The starting design was a 71-residue helical minibinder that lay with its second and third helices against the target, an IS200/IS605 family transposase from Arcicella.

Target sequence: MKENILQYCIIFCTKYKKTLLTEELHADFLNLTYRYCYENSIALLSLDIRDKHTVILEISTEIAMESPHVIITNLKAYLAGELKKNYPQLKSKTPSLWTRQHFIQTIGVRNDELMEAFVFNQKGLKD

Starting binder sequence: MSVEEELREQARARLAEEGIEVDGDPFDKILDFLVLTLERAEEVYGQPVSDAQMATAVSVFANMAKDFPPR

Predicted complex (target, then binder):
Amino acid sequence: MKENILQYCIIFCTKYKKTLLTEELHADFLNLTYRYCYENSIALLSLDIRDKHTVILEISTEIAMESPHVIITNLKAYLAGELKKNYPQLKSKTPSLWTRQHFIQTIGVRNDELMEAFVFNQKGLKD
Amino acid sequence: MSVEEELREQARARLAEEGIEVDGDPFDKILDFLVLTLERAEEVYGQPVSDAQMATAVSVFANMAKDFPPR
Repeated sequence: MKENILQYCIIFCTKYKKTLLTEELHADFLNLTYRYCYENSIALLSLDIRDKHTVILEISTEIAMESPHVIITNLKAYLAGELKKNYPQLKSKTPSLWTRQHFIQTIGVRNDELMEAFVFNQKGLKD
Repeated sequence: MSVEEELREQARARLAEEGIEVDGDPFDKILDFLVLTLERAEEVYGQPVSDAQMATAVSVFANMAKDFPPR
């Protein structure tokens, strides 16, 4: 059943909005993000890199998983570690590729059918 | 054609071009994940999976398949 599924729009940026996410790394970025999502049972709904410094990510998770803040903190660390292996421009004197903050907003609409089905399936008092 | 049938067909065709068979448990798990991801996006956005989304999934599969069998 799908009643325990949450969806998020997440945005994070390179430190100081440095234009480091150039087009030659976009395929690797996508593949690494899919790999992370695969290993963590996250549905990657969309991924967009804008202006070479902004990542916009939409995901679907189950309610029992880690908070989106923890998920994205770990994803940012994973991406920084993996991308620096093949893209020397990402190895700079600054200690981190990303800012510490990230934007998180839920996406979704109220689903009255699922709400009513949940209540219907709850055990009632026995006569 | 279902999302699953189309993805499996295109994934098989892509690896056949490279001389790699799409068989075994690790490949099935990757394909099941990608099918779930595409179906979930279809539900959330209310639109059928686009040709671009399918092409991306096939490309991701090929990339993961190269790394998944132990070297």

Binder Ile30, Phe33, Leu34, Val60, Asn63, Met64 and Asp67 covered a target helix bearing Asn31, Tyr34, Arg35, Cys37 and Tyr38. Farther along the binder's second helix, Thr37, Arg40, Ala41, Val44 and Tyr45 rested on the target's strands around Leu44 and Leu45. Nothing was measured in the laboratory: all structures and outcomes were computed. Each mutant was made from the running best, initially this design, and compared with it.

Per the model, changing Phe68 to Leu probably left recognition of the target intact. Neither side chain at this binder loop position held a steady target contact, so there was apparently little to lose. Phe68 stayed.

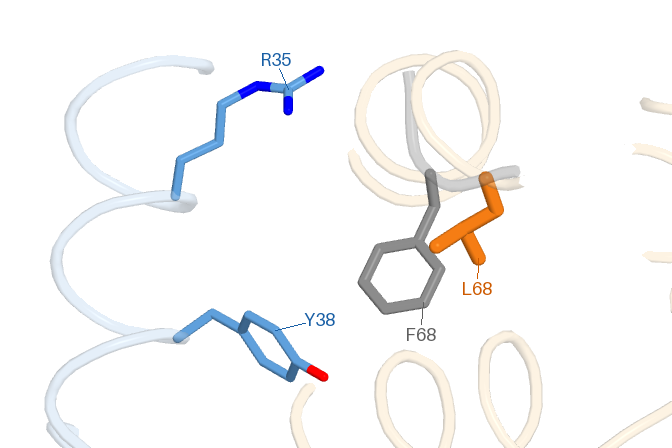
Phe68 to Leu near target Arg35 and Tyr38, with the old side chain gray, the new one orange and target residues blue. These views use one predicted model apiece and draw its polar contacts as dashes; the text goes by what most predictions agree on, which may be fewer bonds.

Predicted affinity following Met64 to Arg turned out far lower. Methionine had packed from the third helix against target Arg35 and Tyr38, whereas the mutant could not be placed reliably. A positive charge beside Arg35, replacing a nonpolar contact, was plausibly unwelcome.

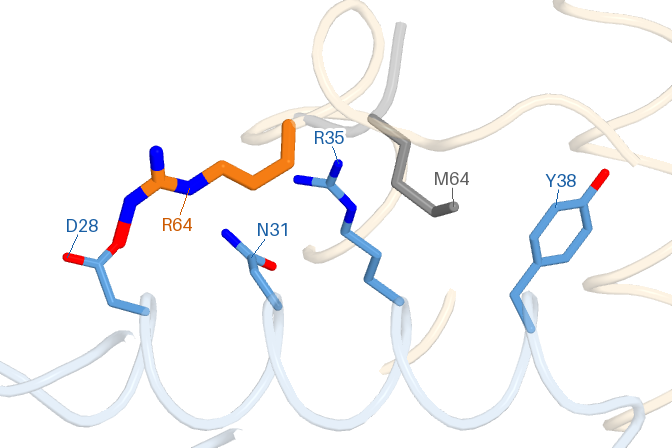
Met64 to Arg with target Asn31, Arg35 and Tyr38.

The complex with the binder bearing Leu36 to Asn was predicted to be tighter. Leucine, on the second helix, had made no steady target contact. Asparagine only grazed target Ala43, and binder Arg40 lost its hydrogen bond to target Ser60, so the contacts did not explain the gain. This mutant became the running best.

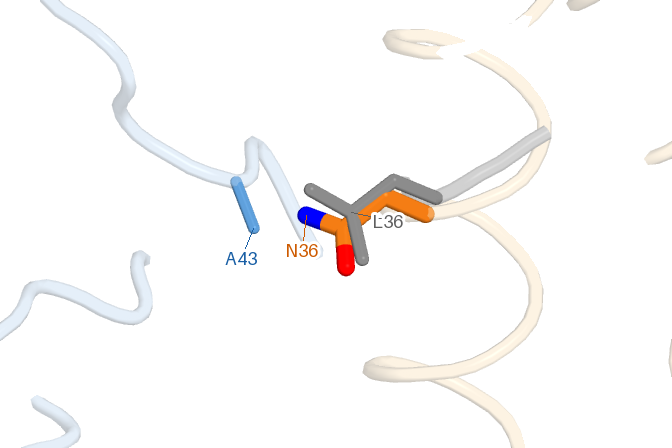
Leu36 to Asn beside target Ala43.

Next, Thr37 was changed to Asn, and the computed outcome was an improvement. Threonine had rested against target Leu44. Asparagine kept that contact, added Ala43 and formed a hydrogen bond to the Leu44 backbone. An amide can pair with exposed backbone groups on a strand, which probably accounted for the gain. Asn37 was carried forward with Asn36.

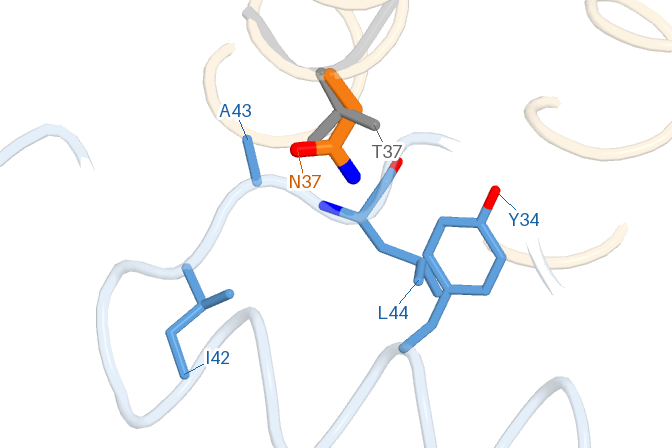
Thr37 to Asn with target Ala43 and Leu44.

Changing Glu4 to Arg probably had no effect on recognition, according to the model. This first-helix position had no steady target contact with either charge, and Glu4 was retained.

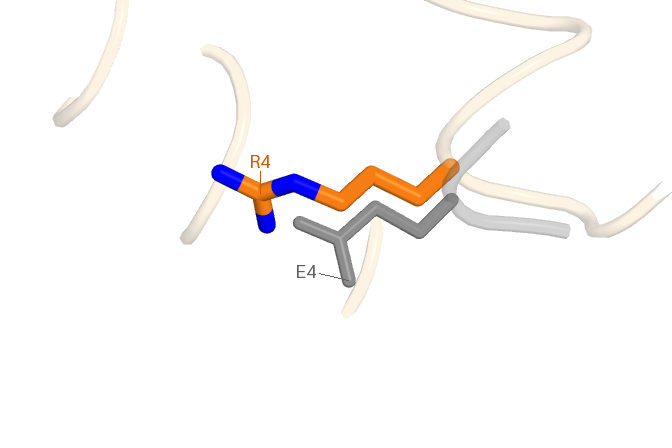
Glu4 to Arg, with no target residue close enough to draw.

After Lys29 to Val, predicted affinity was lower. Lysine had only brushed target Tyr38, while valine packed against it, so closer contact did not bring a benefit. Valine's branched side chain is poorly suited to helices and may have unsettled this part of the second helix.

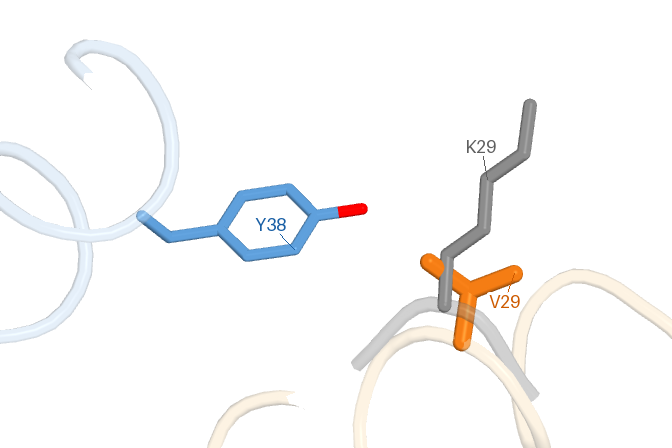
Lys29 to Val beside target Tyr38.

With Phe33 changed to Met, the modelled complex was much looser. The phenyl ring had lain against target Tyr34, Cys37 and Tyr38, but methionine reached only Tyr38. A slender, flexible chain apparently could not cover the patch as a broad ring did.

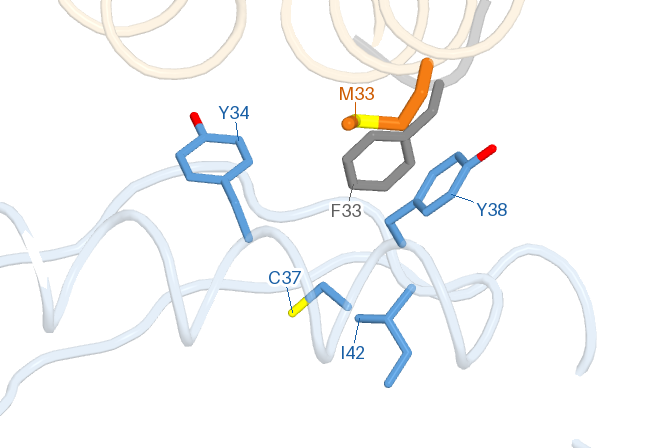
Phe33 to Met with target Tyr34, Cys37 and Tyr38.

Two changes were made together, Lys29 to Pro and Val44 to Phe, and the predicted result was a steep decline. Proline, like lysine, scarcely met target Tyr38. Phenylalanine kept valine's contacts with target Gln7 and Leu45 and added Ile107, while binder Tyr45 gained a hydrogen bond to target Ser46. Proline may have distorted the helix, or the larger ring may have fitted poorly; the pair could not distinguish these causes.

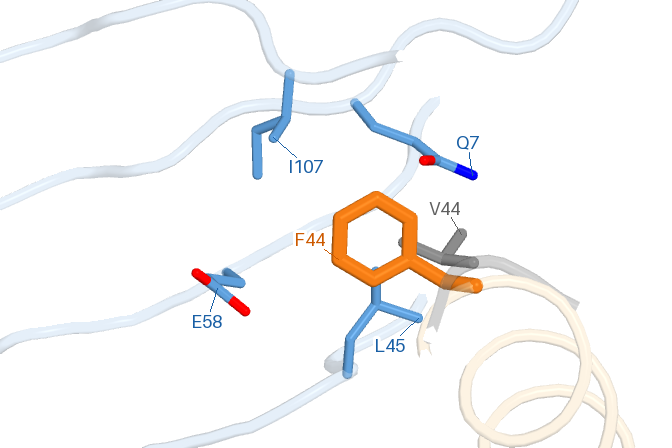
Val44 to Phe with target Gln7, Leu45 and Ile107.

Per the model, Phe33 to Trp combined with Asp67 to Glu probably left recognition much as it was. Tryptophan covered target Tyr34, Cys37 and Tyr38 and added a hydrogen bond to the Ile42 backbone. Glutamate preserved the salt bridge to target Arg35. Both changes conserved the original chemistry, which may explain why they were tolerated, but neither was adopted.

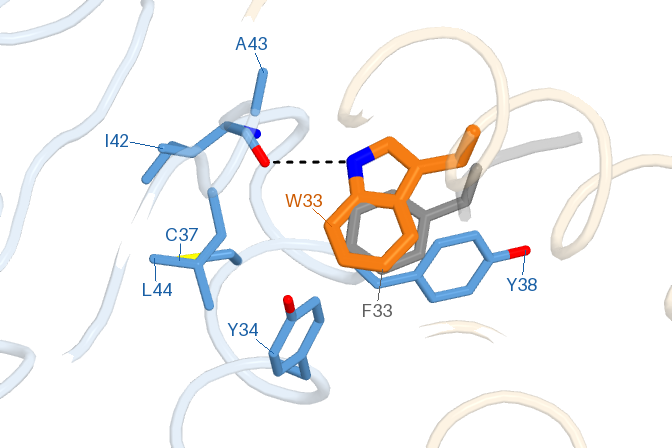
Phe33 to Trp with target Tyr34, Cys37, Tyr38 and Ile42.

Computed affinity following Met64 to Gln fell sharply. In the running best, methionine packed on target Tyr38; with glutamine, no dependable bound arrangement emerged. Glutamine is uncharged and similar in length to methionine, so charge repulsion could not explain both this result and that with arginine. The shared problem was more likely polarity at a nonpolar contact.

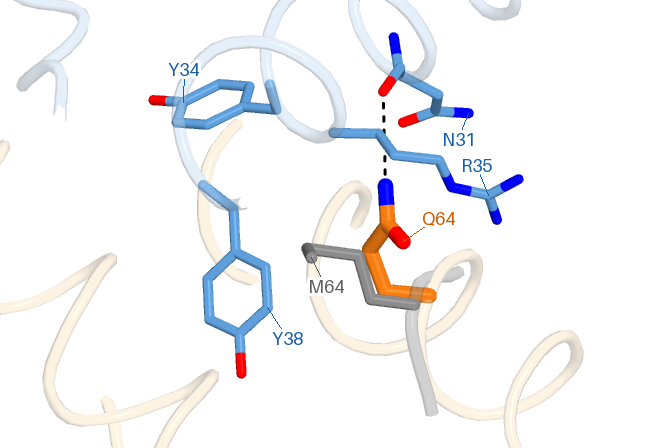
Met64 to Gln with target Tyr34, Arg35 and Tyr38.

The binder bearing Asn37 to Phe and Val60 to Ile was predicted to form a far looser complex. Asn37 had bonded to the target Leu44 backbone, and Val60 had packed on target Leu30 and Tyr34, but the mutant's position on the target was uncertain. Phenylalanine cannot make that side-chain bond, and either enlargement might have crowded the interface, so neither change could be blamed alone.

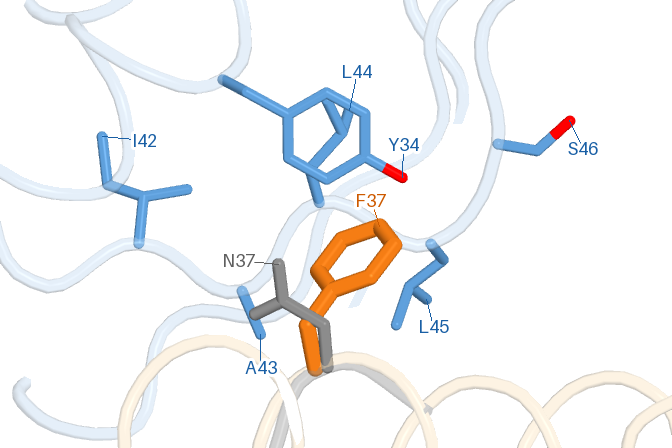
Asn37 to Phe, overlaid on the earlier design's pose, with target Tyr34, Ala43 and Leu44.

When Glu43 was changed to Lys, the computed outcome was essentially no change. Neither residue engaged the target steadily from this second-helix position, and Glu43 stayed. Binder Arg40 lost its contact with target Ala43, which suggested that this contact was dispensable.

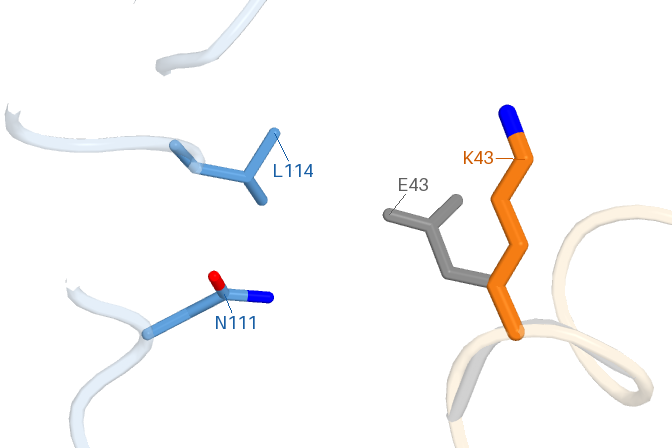
Glu43 to Lys with target Asn111 and Leu114.

In the model, Tyr45 to Met probably impaired recognition. Tyrosine had packed on target Leu45 and Glu58 and hydrogen-bonded to Glu58. Methionine only skimmed these residues and Ser46. Having no donor for the carboxylate, it probably lacked an anchor at this end of the interface.

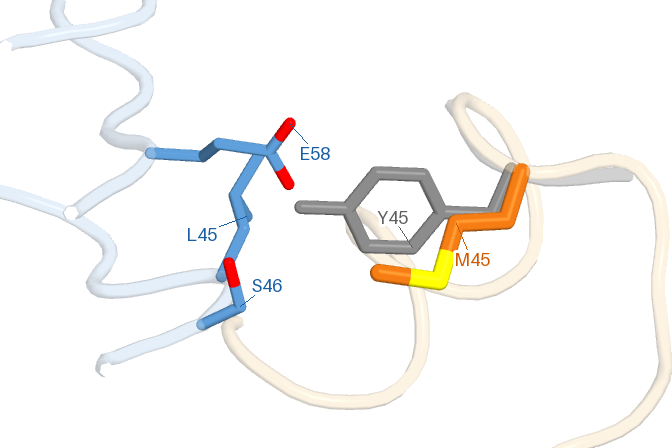
Tyr45 to Met with target Leu45, Ser46 and Glu58.

Predicted affinity after Asn37 to Gln was much lower. Glutamine still touched target Ala43 and Leu44 and also reached Tyr34, but the hydrogen bond to the Leu44 backbone was gone. One extra methylene apparently put the amide out of register, consistent with the poorer showing of threonine, which also lacked this bond.

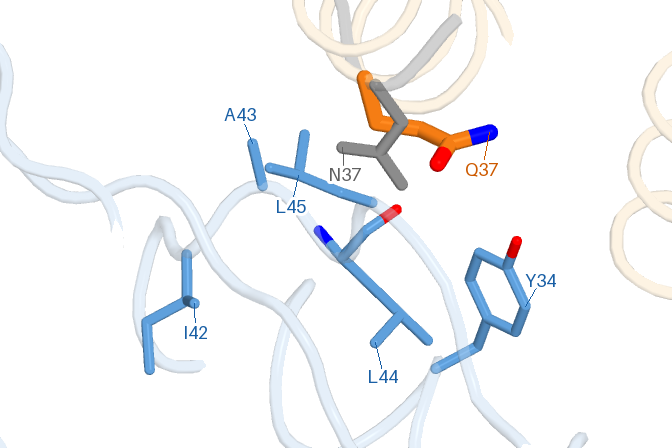
Asn37 to Gln with target Tyr34, Ala43 and Leu44.

With Tyr45 changed to His and Asp67 to Glu, the modelled complex was about as tight as the running best. Histidine gave up tyrosine's packing but kept the hydrogen bond to target Glu58, and Glu67 again paired with target Arg35. Set beside the methionine result, this suggested that the bond to Glu58 mattered more than bulk. The running best stood.

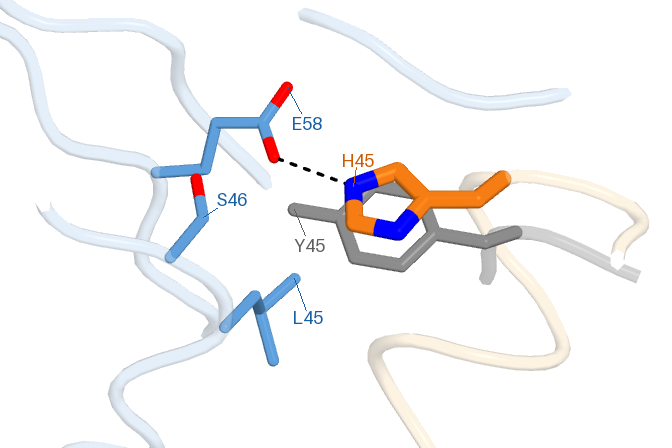
Tyr45 to His with target Leu45, Ser46 and Glu58.

Phe33 was then changed to Asn along with Glu43 to Lys, and predicted binding declined. Asparagine hydrogen-bonded to target Tyr34 and touched Tyr38 but lost Cys37, while binder Met64 shifted from Tyr38 to Tyr34. Lys43 again made no steady contact and had been neutral alone, so loss of the ring at position 33 was the likelier cause.

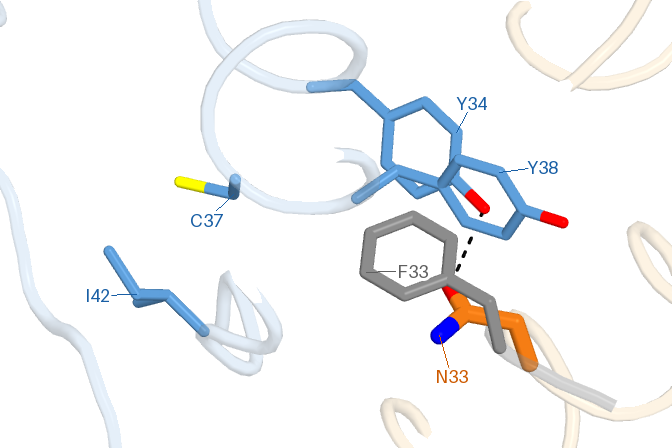
Phe33 to Asn with target Tyr34, Cys37 and Tyr38.

Per the model, Arg12 to Leu together with Pro26 to Ser probably enhanced recognition. Neither position, in the first and second helices respectively, held a steady target contact before or after, although binder Phe68 now packed on target Arg35. An indirect effect on the binder's shape was possible, but the contacts gave no clear explanation, nor could the credit be divided. Both changes entered the running best.

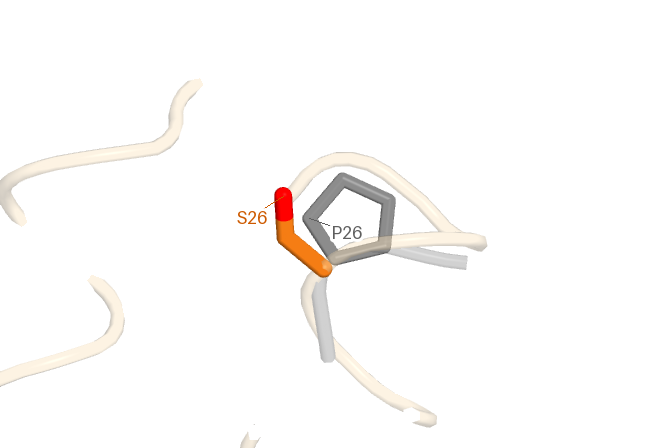
Pro26 to Ser, with no target residue close enough to draw.

Computed affinity following Arg40 to Glu and Tyr45 to Asp turned out lower. Arginine had packed on target Ile5, Leu45 and Ser60, close to the like charge of Lys2. Glutamate instead formed a salt bridge with Lys2 and a hydrogen bond to Ser60. Asp45, however, replaced the bond to target Glu58 with a neighboring negative charge, and binder Ile30 and Val44 lost their packing on the target. Repulsion and lost packing may have outweighed the new bonds, though Glu40 was never tested alone.

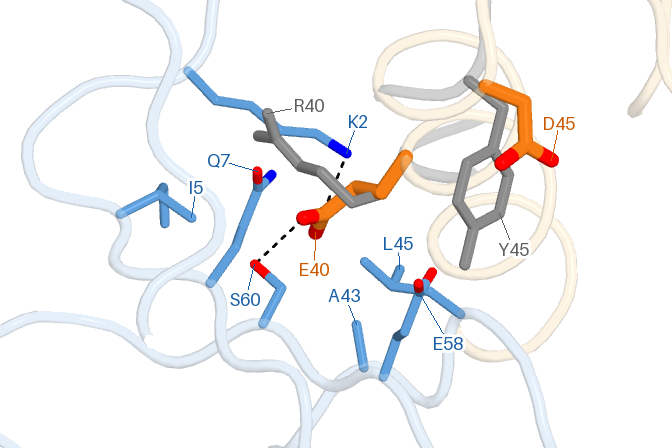
Arg40 to Glu and Tyr45 to Asp with target Lys2, Leu45, Glu58 and Ser60.

The best design overall carried Arg12 to Leu, Pro26 to Ser, Leu36 to Asn and Thr37 to Asn. It was predicted to bind far better than the starting design, through a confidently modelled interface.

Final binder sequence: MSVEEELREQALARLAEEGIEVDGDSFDKILDFLVNNLERAEEVYGQPVSDAQMATAVSVFANMAKDFPPR

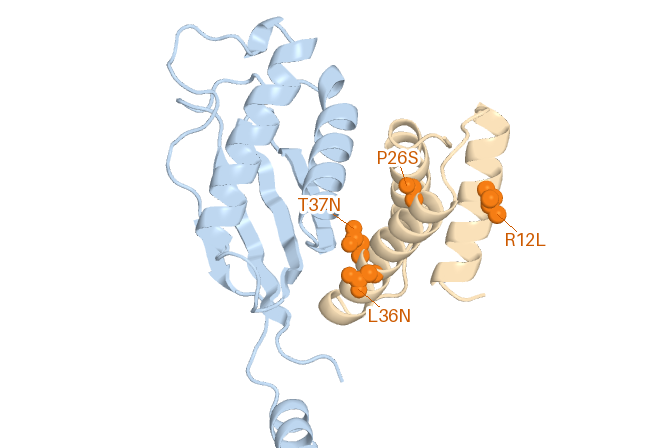
The final complex, with the target pale blue, the binder pale orange and side chains that differ from the start as orange spheres.

Against the target's helix, the predictions favored an aromatic ring at binder position 33, covering Tyr34, Cys37 and Tyr38, and nonpolar methionine at 64, against Tyr38. Either acid at 67 maintained the salt bridge to target Arg35. Against the strands, they favored asparagine at 37, sized to bond with the target Leu44 backbone, and a hydrogen-bond donor such as tyrosine or histidine at 45, facing target Glu58. Binder Ile30, Leu34, Arg40, Ala41, Val44, Val60 and Asn63 supplied further packing, though none was varied alone.

The predictions argued against polar replacements at 64, nonaromatic residues at 33, longer side chains at 37, valine at 29 and loss of the donor at 45. Proline at 29 and an acid facing target Glu58 were also suspect, though each was seen only alongside another change. Overall, they favored side chains matched in shape and bonding geometry to the target over those that merely touched more of it.